A tryptophan patch on restriction endonuclease subunit S

The landmark of this site is a tryptophan near the start of the target chain, the only one the binder meets. The target is restriction endonuclease subunit S from Escherichia coli, the part of such enzymes that recognizes the DNA sequence. Around the tryptophan lie a histidine, several lysines and a greasy stretch of helix. The binder is a minibinder of 73 residues. Every structure here is a model, and every effect on binding is a computed score of the interface, not a laboratory result.

Target sequence: MGSKWEKIKLKEVVDIITTKVDVSQISLCDYISTENMLTNFGGISIANSKPSTGKITKFHSGDILFSNIRTYFKKLWLADRTGGCSNDVIVFRPKKHINSNYILSVLMDQKFIEYTVLTSKGTKMPRGDKTAILDYEFNLAPDKYCQHIAKTNTLIFSKLKSNEVINKSGDAANLLI

Starting binder sequence: SEEEEDIDGLFELFRIFLNLLRFFIRRLYRRRRRRFKREFFEFDKDDFDLFEELVENFLKYFNRVRRRFRRRR

In the starting model, helix 1 of the binder does most of the work. Its Leu10 and Leu13 rest on the target's Trp5, its Arg15 forms a salt bridge with the target's Asp109, and its Phe23 and Phe24 cover target residues Ile156 and Leu160. Helix 3 adds Leu50, Leu54 and Tyr61, which lie along the target helix that runs from Lys144 to Leu160. This design is the first baseline.

The first candidate combines three swaps in the binder: Asp8 to Glu and Arg27 to Ser in helix 1, and Asp44 to Phe in helix 2. The modelled interface improves, and the candidate becomes the baseline. Asp8 has only a slight contact with the target's Asn139, whereas Glu8 packs there and forms a salt bridge with the target's Lys7. Ser27 still touches Leu160, as Arg27 does, and neither Asp44 nor Phe44 has a steady contact. The pose shifts as well, bringing the binder's Phe43 onto target residues Thr152 and Leu155 while Asp47 loses its salt bridge with Lys159. The new charge pair at Glu8 may help, but the three swaps cannot be separated.

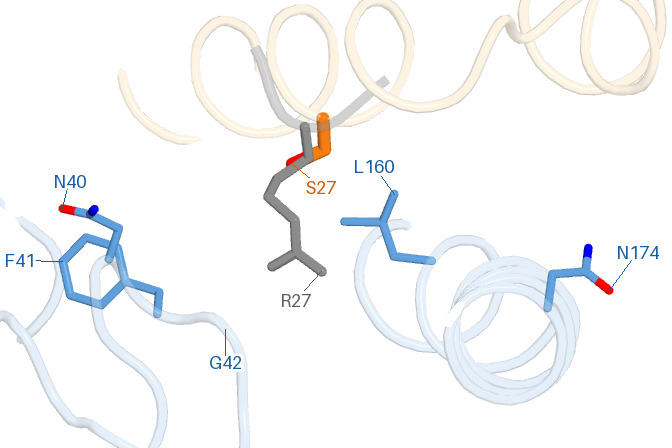
Arg27 to Ser, with the old side chain in gray, the new one in orange and target residues including Asn40, Phe41 and Leu160 in blue. These views use one predicted model apiece and draw its polar contacts as dashes; the text goes by what most predictions agree on, which may be fewer bonds.

The next candidate changes three helix 1 residues: Asp6 to Asn, Arg15 to Tyr and Ile16 to Phe. It is much less likely to bind, by the model, so the baseline stays. Asp6 packs on the target's Trp5, Arg15 pairs with Asp109, and Ile16 packs on Ser105, Val106 and Asp109. The model settles on no dependable pose for the triple swap, so its new contacts are unknown. One plausible cost is that tyrosine cannot replace arginine's charge beside Asp109.

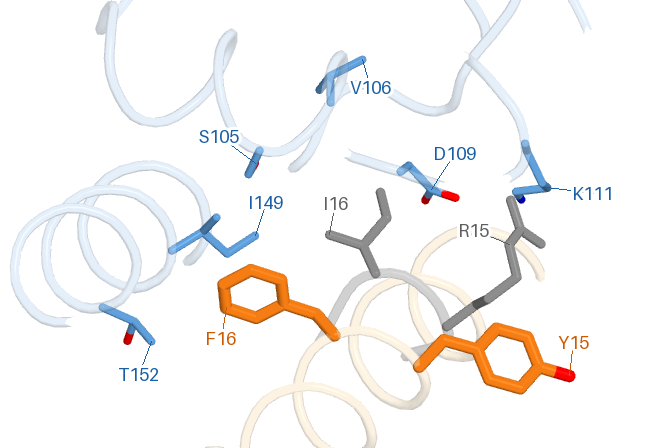
Ile16 to Phe and Arg15 to Tyr, near target residues Ser105, Val106, Asp109 and Ile149.

Another candidate makes a single swap, Ile16 to Leu. It is predicted to weaken binding, and the baseline is kept. Leu16 still packs on the target's Val106 and Asp109 but loses Ser105, and the binder's Phe43 lets go of Lys159. Both side chains are greasy and similar in size, so the difference probably lies in shape, and these small losses explain it only in part.

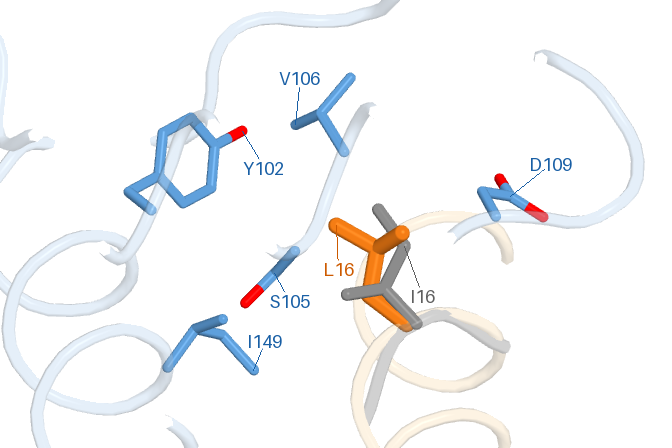
Ile16 to Leu, near target residues Tyr102, Ser105, Val106 and Asp109.

In helix 3, the following candidate carries Leu50 to Tyr. It is predicted to strengthen binding by a large margin and becomes the baseline. Leu50 only packs on the target's His148 and Ile149. The side chain of Tyr50 hydrogen-bonds to the backbone of His148 and to Thr152, and packs on Lys151 and Leu155. The pose moves too: the binder's Glu12 now rests on Trp5, while Asp6 and Leu10 leave it. Tyrosine probably suits this spot because it offers both an aromatic ring and a polar hydroxyl.

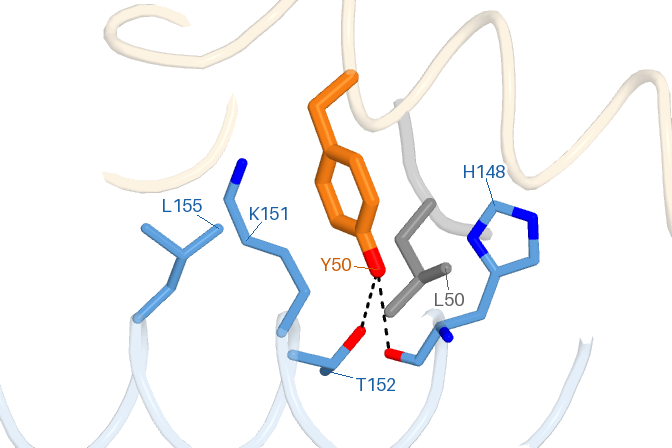
Leu50 to Tyr, with the old binder laid onto the new pose, near target residues His148, Lys151, Thr152 and Leu155.

Three helix 1 swaps come together in the next candidate: Glu12 to Ile, Ile16 to Phe and Phe23 to Tyr. It is predicted to be very harmful, and the baseline holds. In the baseline, Glu12 packs on the target's Trp5 and Asn139, Ile16 on Ile149, and Phe23 on Phe41, Met108, Ile156, Phe157 and Leu160. No trustworthy pose emerges for the variant. Tyr23 would bring a hydroxyl into a mostly greasy pocket, a possible cost, though the other two swaps may matter as much.

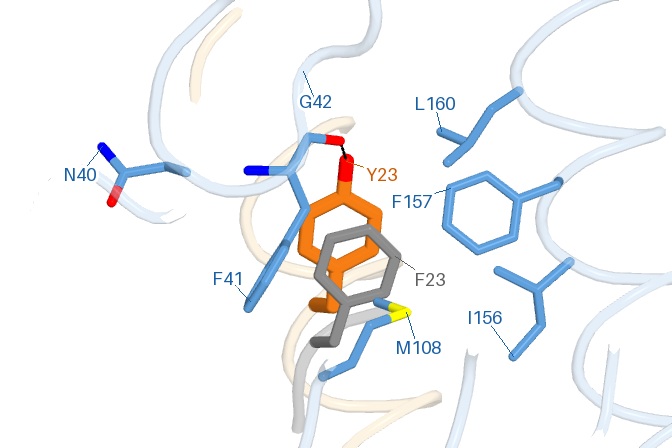
Phe23 to Tyr, near target residues Phe41, Met108, Ile156, Phe157 and Leu160.

Phe17 to Val, Phe24 to Ile and Tyr50 to Phe make up another candidate. The modelled interface deteriorates severely, and the swaps are dropped. Phe17 covers the target's His148, Ile149 and Thr152, and Phe24 covers Ile156, Lys159 and Leu160. The variant has no reliable pose, but Phe50 has no hydroxyl, so it cannot make the hydrogen bonds of Tyr50. That loss likely contributes, along with the two smaller side chains.

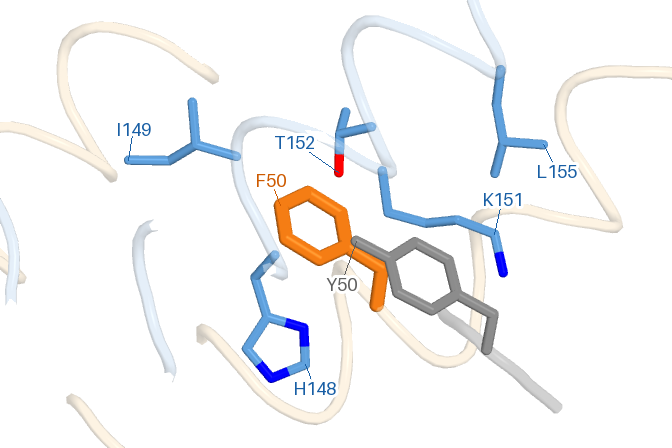
Tyr50 to Phe, laid onto the earlier design's pose, near target residues His148, Ile149, Lys151 and Thr152.

A single swap follows, Glu12 to Lys. It is predicted to destabilize the complex strongly, and the baseline remains. Lys12 still packs on the target's Trp5 but no longer on Asn139. Elsewhere the binder's Leu13 leaves Trp5, Tyr61 loses its hydrogen bond to Trp5, and Asn57 loses its bond to His148. Reversing the charge on a target surface with several lysines is a likely cause.

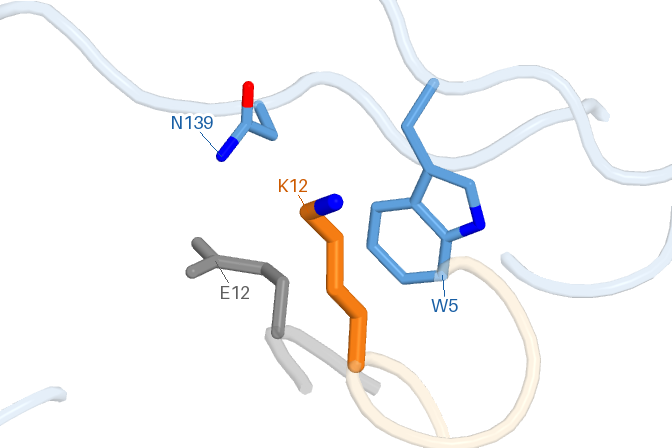
Glu12 to Lys, near target residues Trp5 and Asn139.

The next candidate pairs Phe17 to Val and Phe24 to Tyr with Tyr50 to Trp. It is less likely to bind, by the model, and is not carried forward. Val17 only grazes the target's Ile149, while Tyr24 keeps all of Phe24's contacts. Trp50 packs on His148 and Ile149 and keeps a hydrogen bond to Thr152, but loses the one to the backbone of His148 and its packing on Lys151 and Leu155. The thinner contact at 17 and the lost bond at 50 may both count.

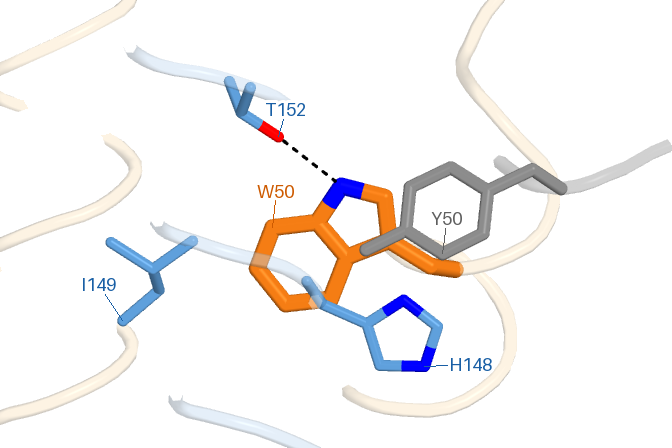
Tyr50 to Trp, with the old binder laid onto the new pose, near target residues His148, Ile149 and Thr152.

Phe24 to Lys is tested alone in another candidate. It is predicted to weaken binding greatly, so the baseline does not change. Phe24 packs on the target's Ile156, Lys159 and Leu160, and with lysine there the model finds no dependable pose. A positive charge facing Lys159 and two greasy residues is probably a poor fit.

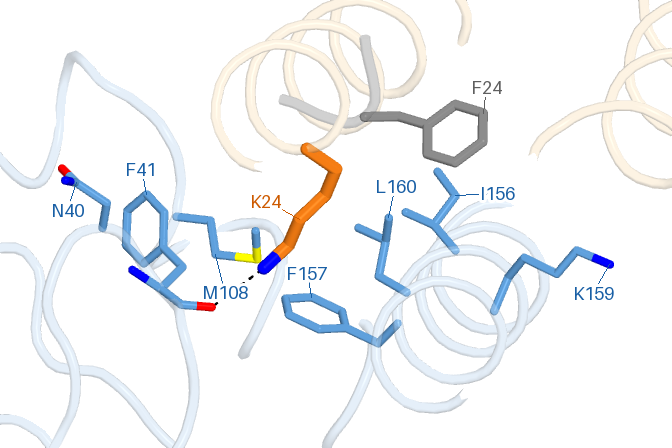
Phe24 to Lys, near target residues Phe41, Ile156, Lys159 and Leu160.

The same position then takes the opposite charge, Phe24 to Asp. This too is predicted to be severely harmful, and the baseline stands. Again no pose can be trusted. Aspartate could in principle pair with the target's Lys159, so the shared problem with lysine is more likely the loss of a large greasy side chain than the sign of the charge.

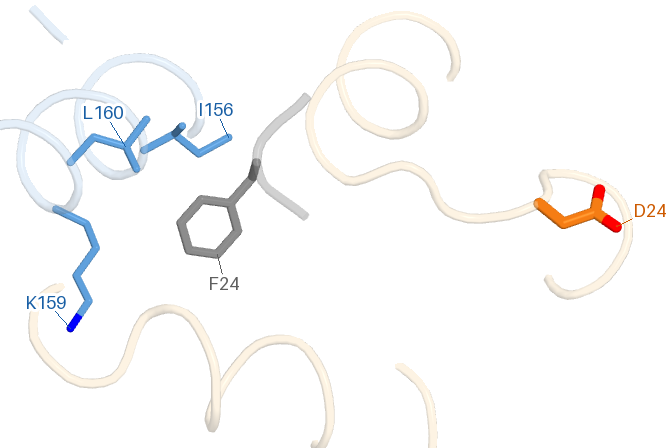
Phe24 to Asp, laid onto the earlier design's pose, near target residues Ile156, Lys159 and Leu160.

In helix 2, a candidate swaps Phe40 to Glu. The modelled interface deteriorates badly, and the swap is set aside. Neither side chain has a steady contact with the target, yet the pose shifts and the binder's Phe43 loses Leu155, Ile156 and Lys159. The direct contacts do not explain this; Phe40 may instead help hold the binder's own helices together.

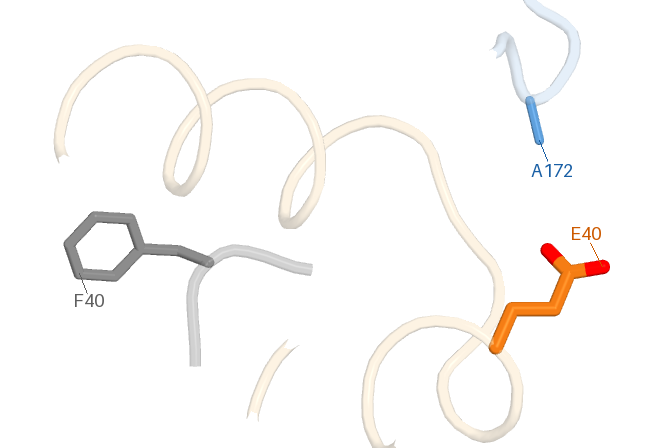
Phe40 to Glu, with the old binder laid onto the new pose, near the target's Ala172.

Glu39 to Gln and Glu42 to Met in helix 2 join Leu54 to Val in helix 3. The candidate is far less likely to bind, by the model, and the baseline is retained. Glu39 packs on the target's Lys159 and Glu42 forms a salt bridge with it. Gln39 only brushes Asn163, Met42 has no steady contact, and Val54 still packs on His148. Losing two negative charges near a lysine is the likeliest cost, though the swaps were not separated.

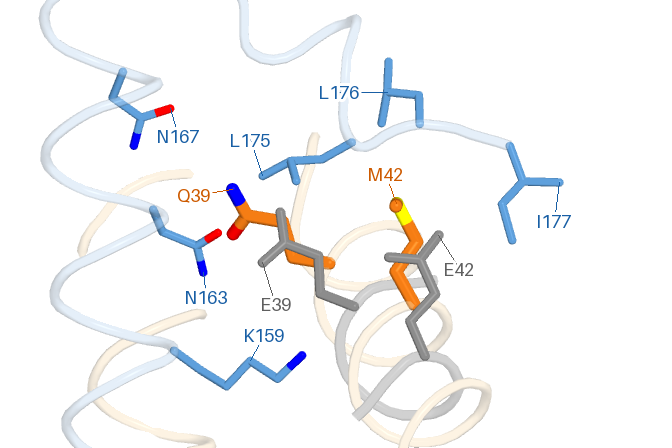
Glu39 to Gln and Glu42 to Met, near target residues Lys159, Asn163 and Leu175.

Gly9 to Gln, Glu42 to Ala and Tyr50 to Met form the next candidate. It is predicted to destabilize the complex heavily and is not kept. Gly9 makes only a faint contact with the target's Trp5, Glu42 pairs with Lys159, and Tyr50 holds His148 and Thr152. The variant yields no firm pose, but neither alanine nor methionine can replace the charge or the hydroxyl that is removed, which may account for much of the loss.

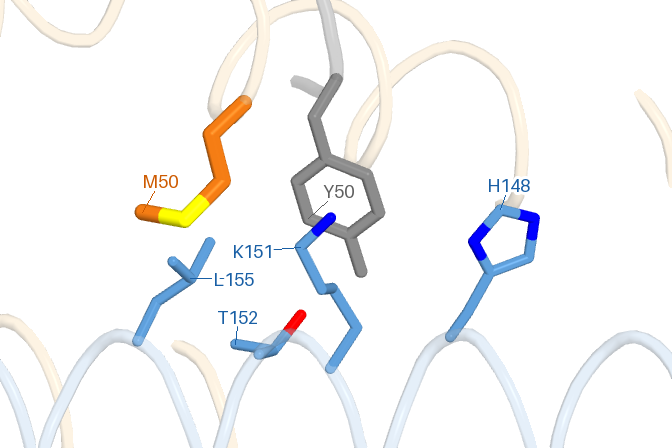
Tyr50 to Met, laid onto the earlier design's pose, near target residues His148, Lys151, Thr152 and Leu155.

Near the end of helix 1, a candidate carries Arg31 to Leu. It is predicted to be strongly harmful, and the baseline stays in place. The side chain of Arg31 hydrogen-bonds to the backbone of the target's Leu160. Leu31 packs on Asn163 and Leu175 instead, and the pose shifts so that the binder's Phe17 leaves His148 and Ile16 leaves Ile149. Leucine cannot make the hydrogen bond, and its new packing apparently does not compensate.

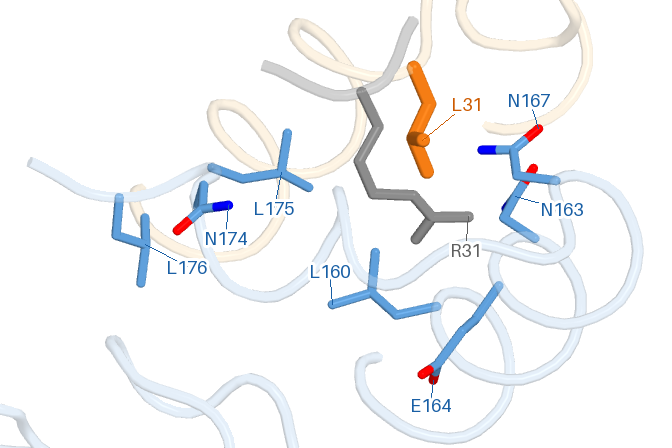
Arg31 to Leu, near target residues Leu160, Asn163, Asn167 and Leu175.

Glu12 to Asp and Phe17 to Met in helix 1 are combined with Asn57 to Glu in helix 3. The candidate is predicted to strengthen binding and becomes the baseline. Asp12 keeps its packing on the target's Trp5 and hydrogen-bonds to Asn139. Met17 keeps Ile149 and Thr152 but gives up His148. Glu57 exchanges a hydrogen bond to His148 for a salt bridge with Lys144. That new charge pair is a plausible source of the gain, but no swap was tested alone.

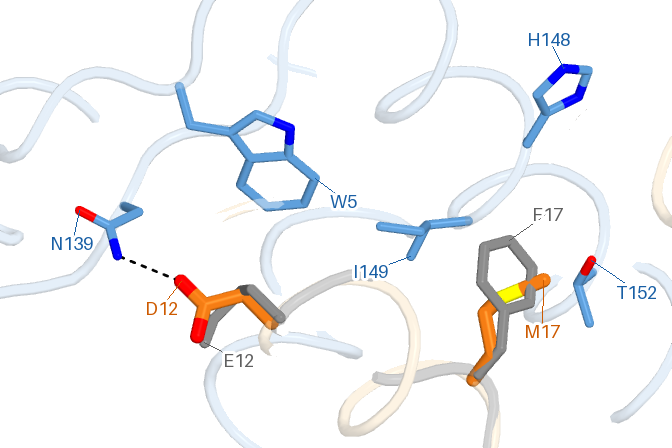
Phe17 to Met and Glu12 to Asp, near target residues Trp5, Asn139, His148 and Ile149.

This baseline is the best design overall, and its predicted binding is far stronger than the starting design's. It carries Asp8 to Glu, Glu12 to Asp, Phe17 to Met, Arg27 to Ser, Asp44 to Phe, Leu50 to Tyr and Asn57 to Glu.

Final binder sequence: SEEEEDIEGLFDLFRIMLNLLRFFIRSLYRRRRRRFKREFFEFFKDDFDYFEELVEEFLKYFNRVRRRFRRRR

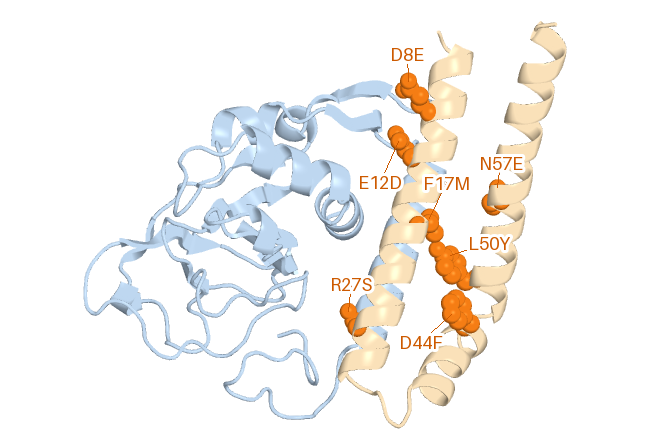
The whole final complex, with the target in pale blue, the binder in pale orange and the side chains that differ from the start as orange spheres.

What this target wants, as far as the predictions go, is a greasy core ringed by well-placed charge. Phe24 of the binder should stay large and greasy against the target's Ile156 and Leu160, since either charge there is predicted to be harmful; tyrosine keeps the contacts, but was tried only alongside other swaps. Phe23 appears to want the same, with less certainty. At position 16, isoleucine is favored over leucine. Position 50 favors tyrosine, which both packs and hydrogen-bonds: it clearly beats leucine, while phenylalanine, tryptophan and methionine did worse only in mixed candidates.

Around that core, the target's lysines favor acids on the binder. Position 12, beside Trp5 and Asn139, should avoid lysine, and either acid seems workable. Glu39 and Glu42 near Lys159, and Glu57 near Lys144, look worth keeping, though none was isolated. Arginine is favored at 31, for its bond to the backbone of Leu160, and probably at 15, opposite Asp109. Finally, Phe40 is best left alone: a residue with no steady contact with the target can still matter to the predicted complex.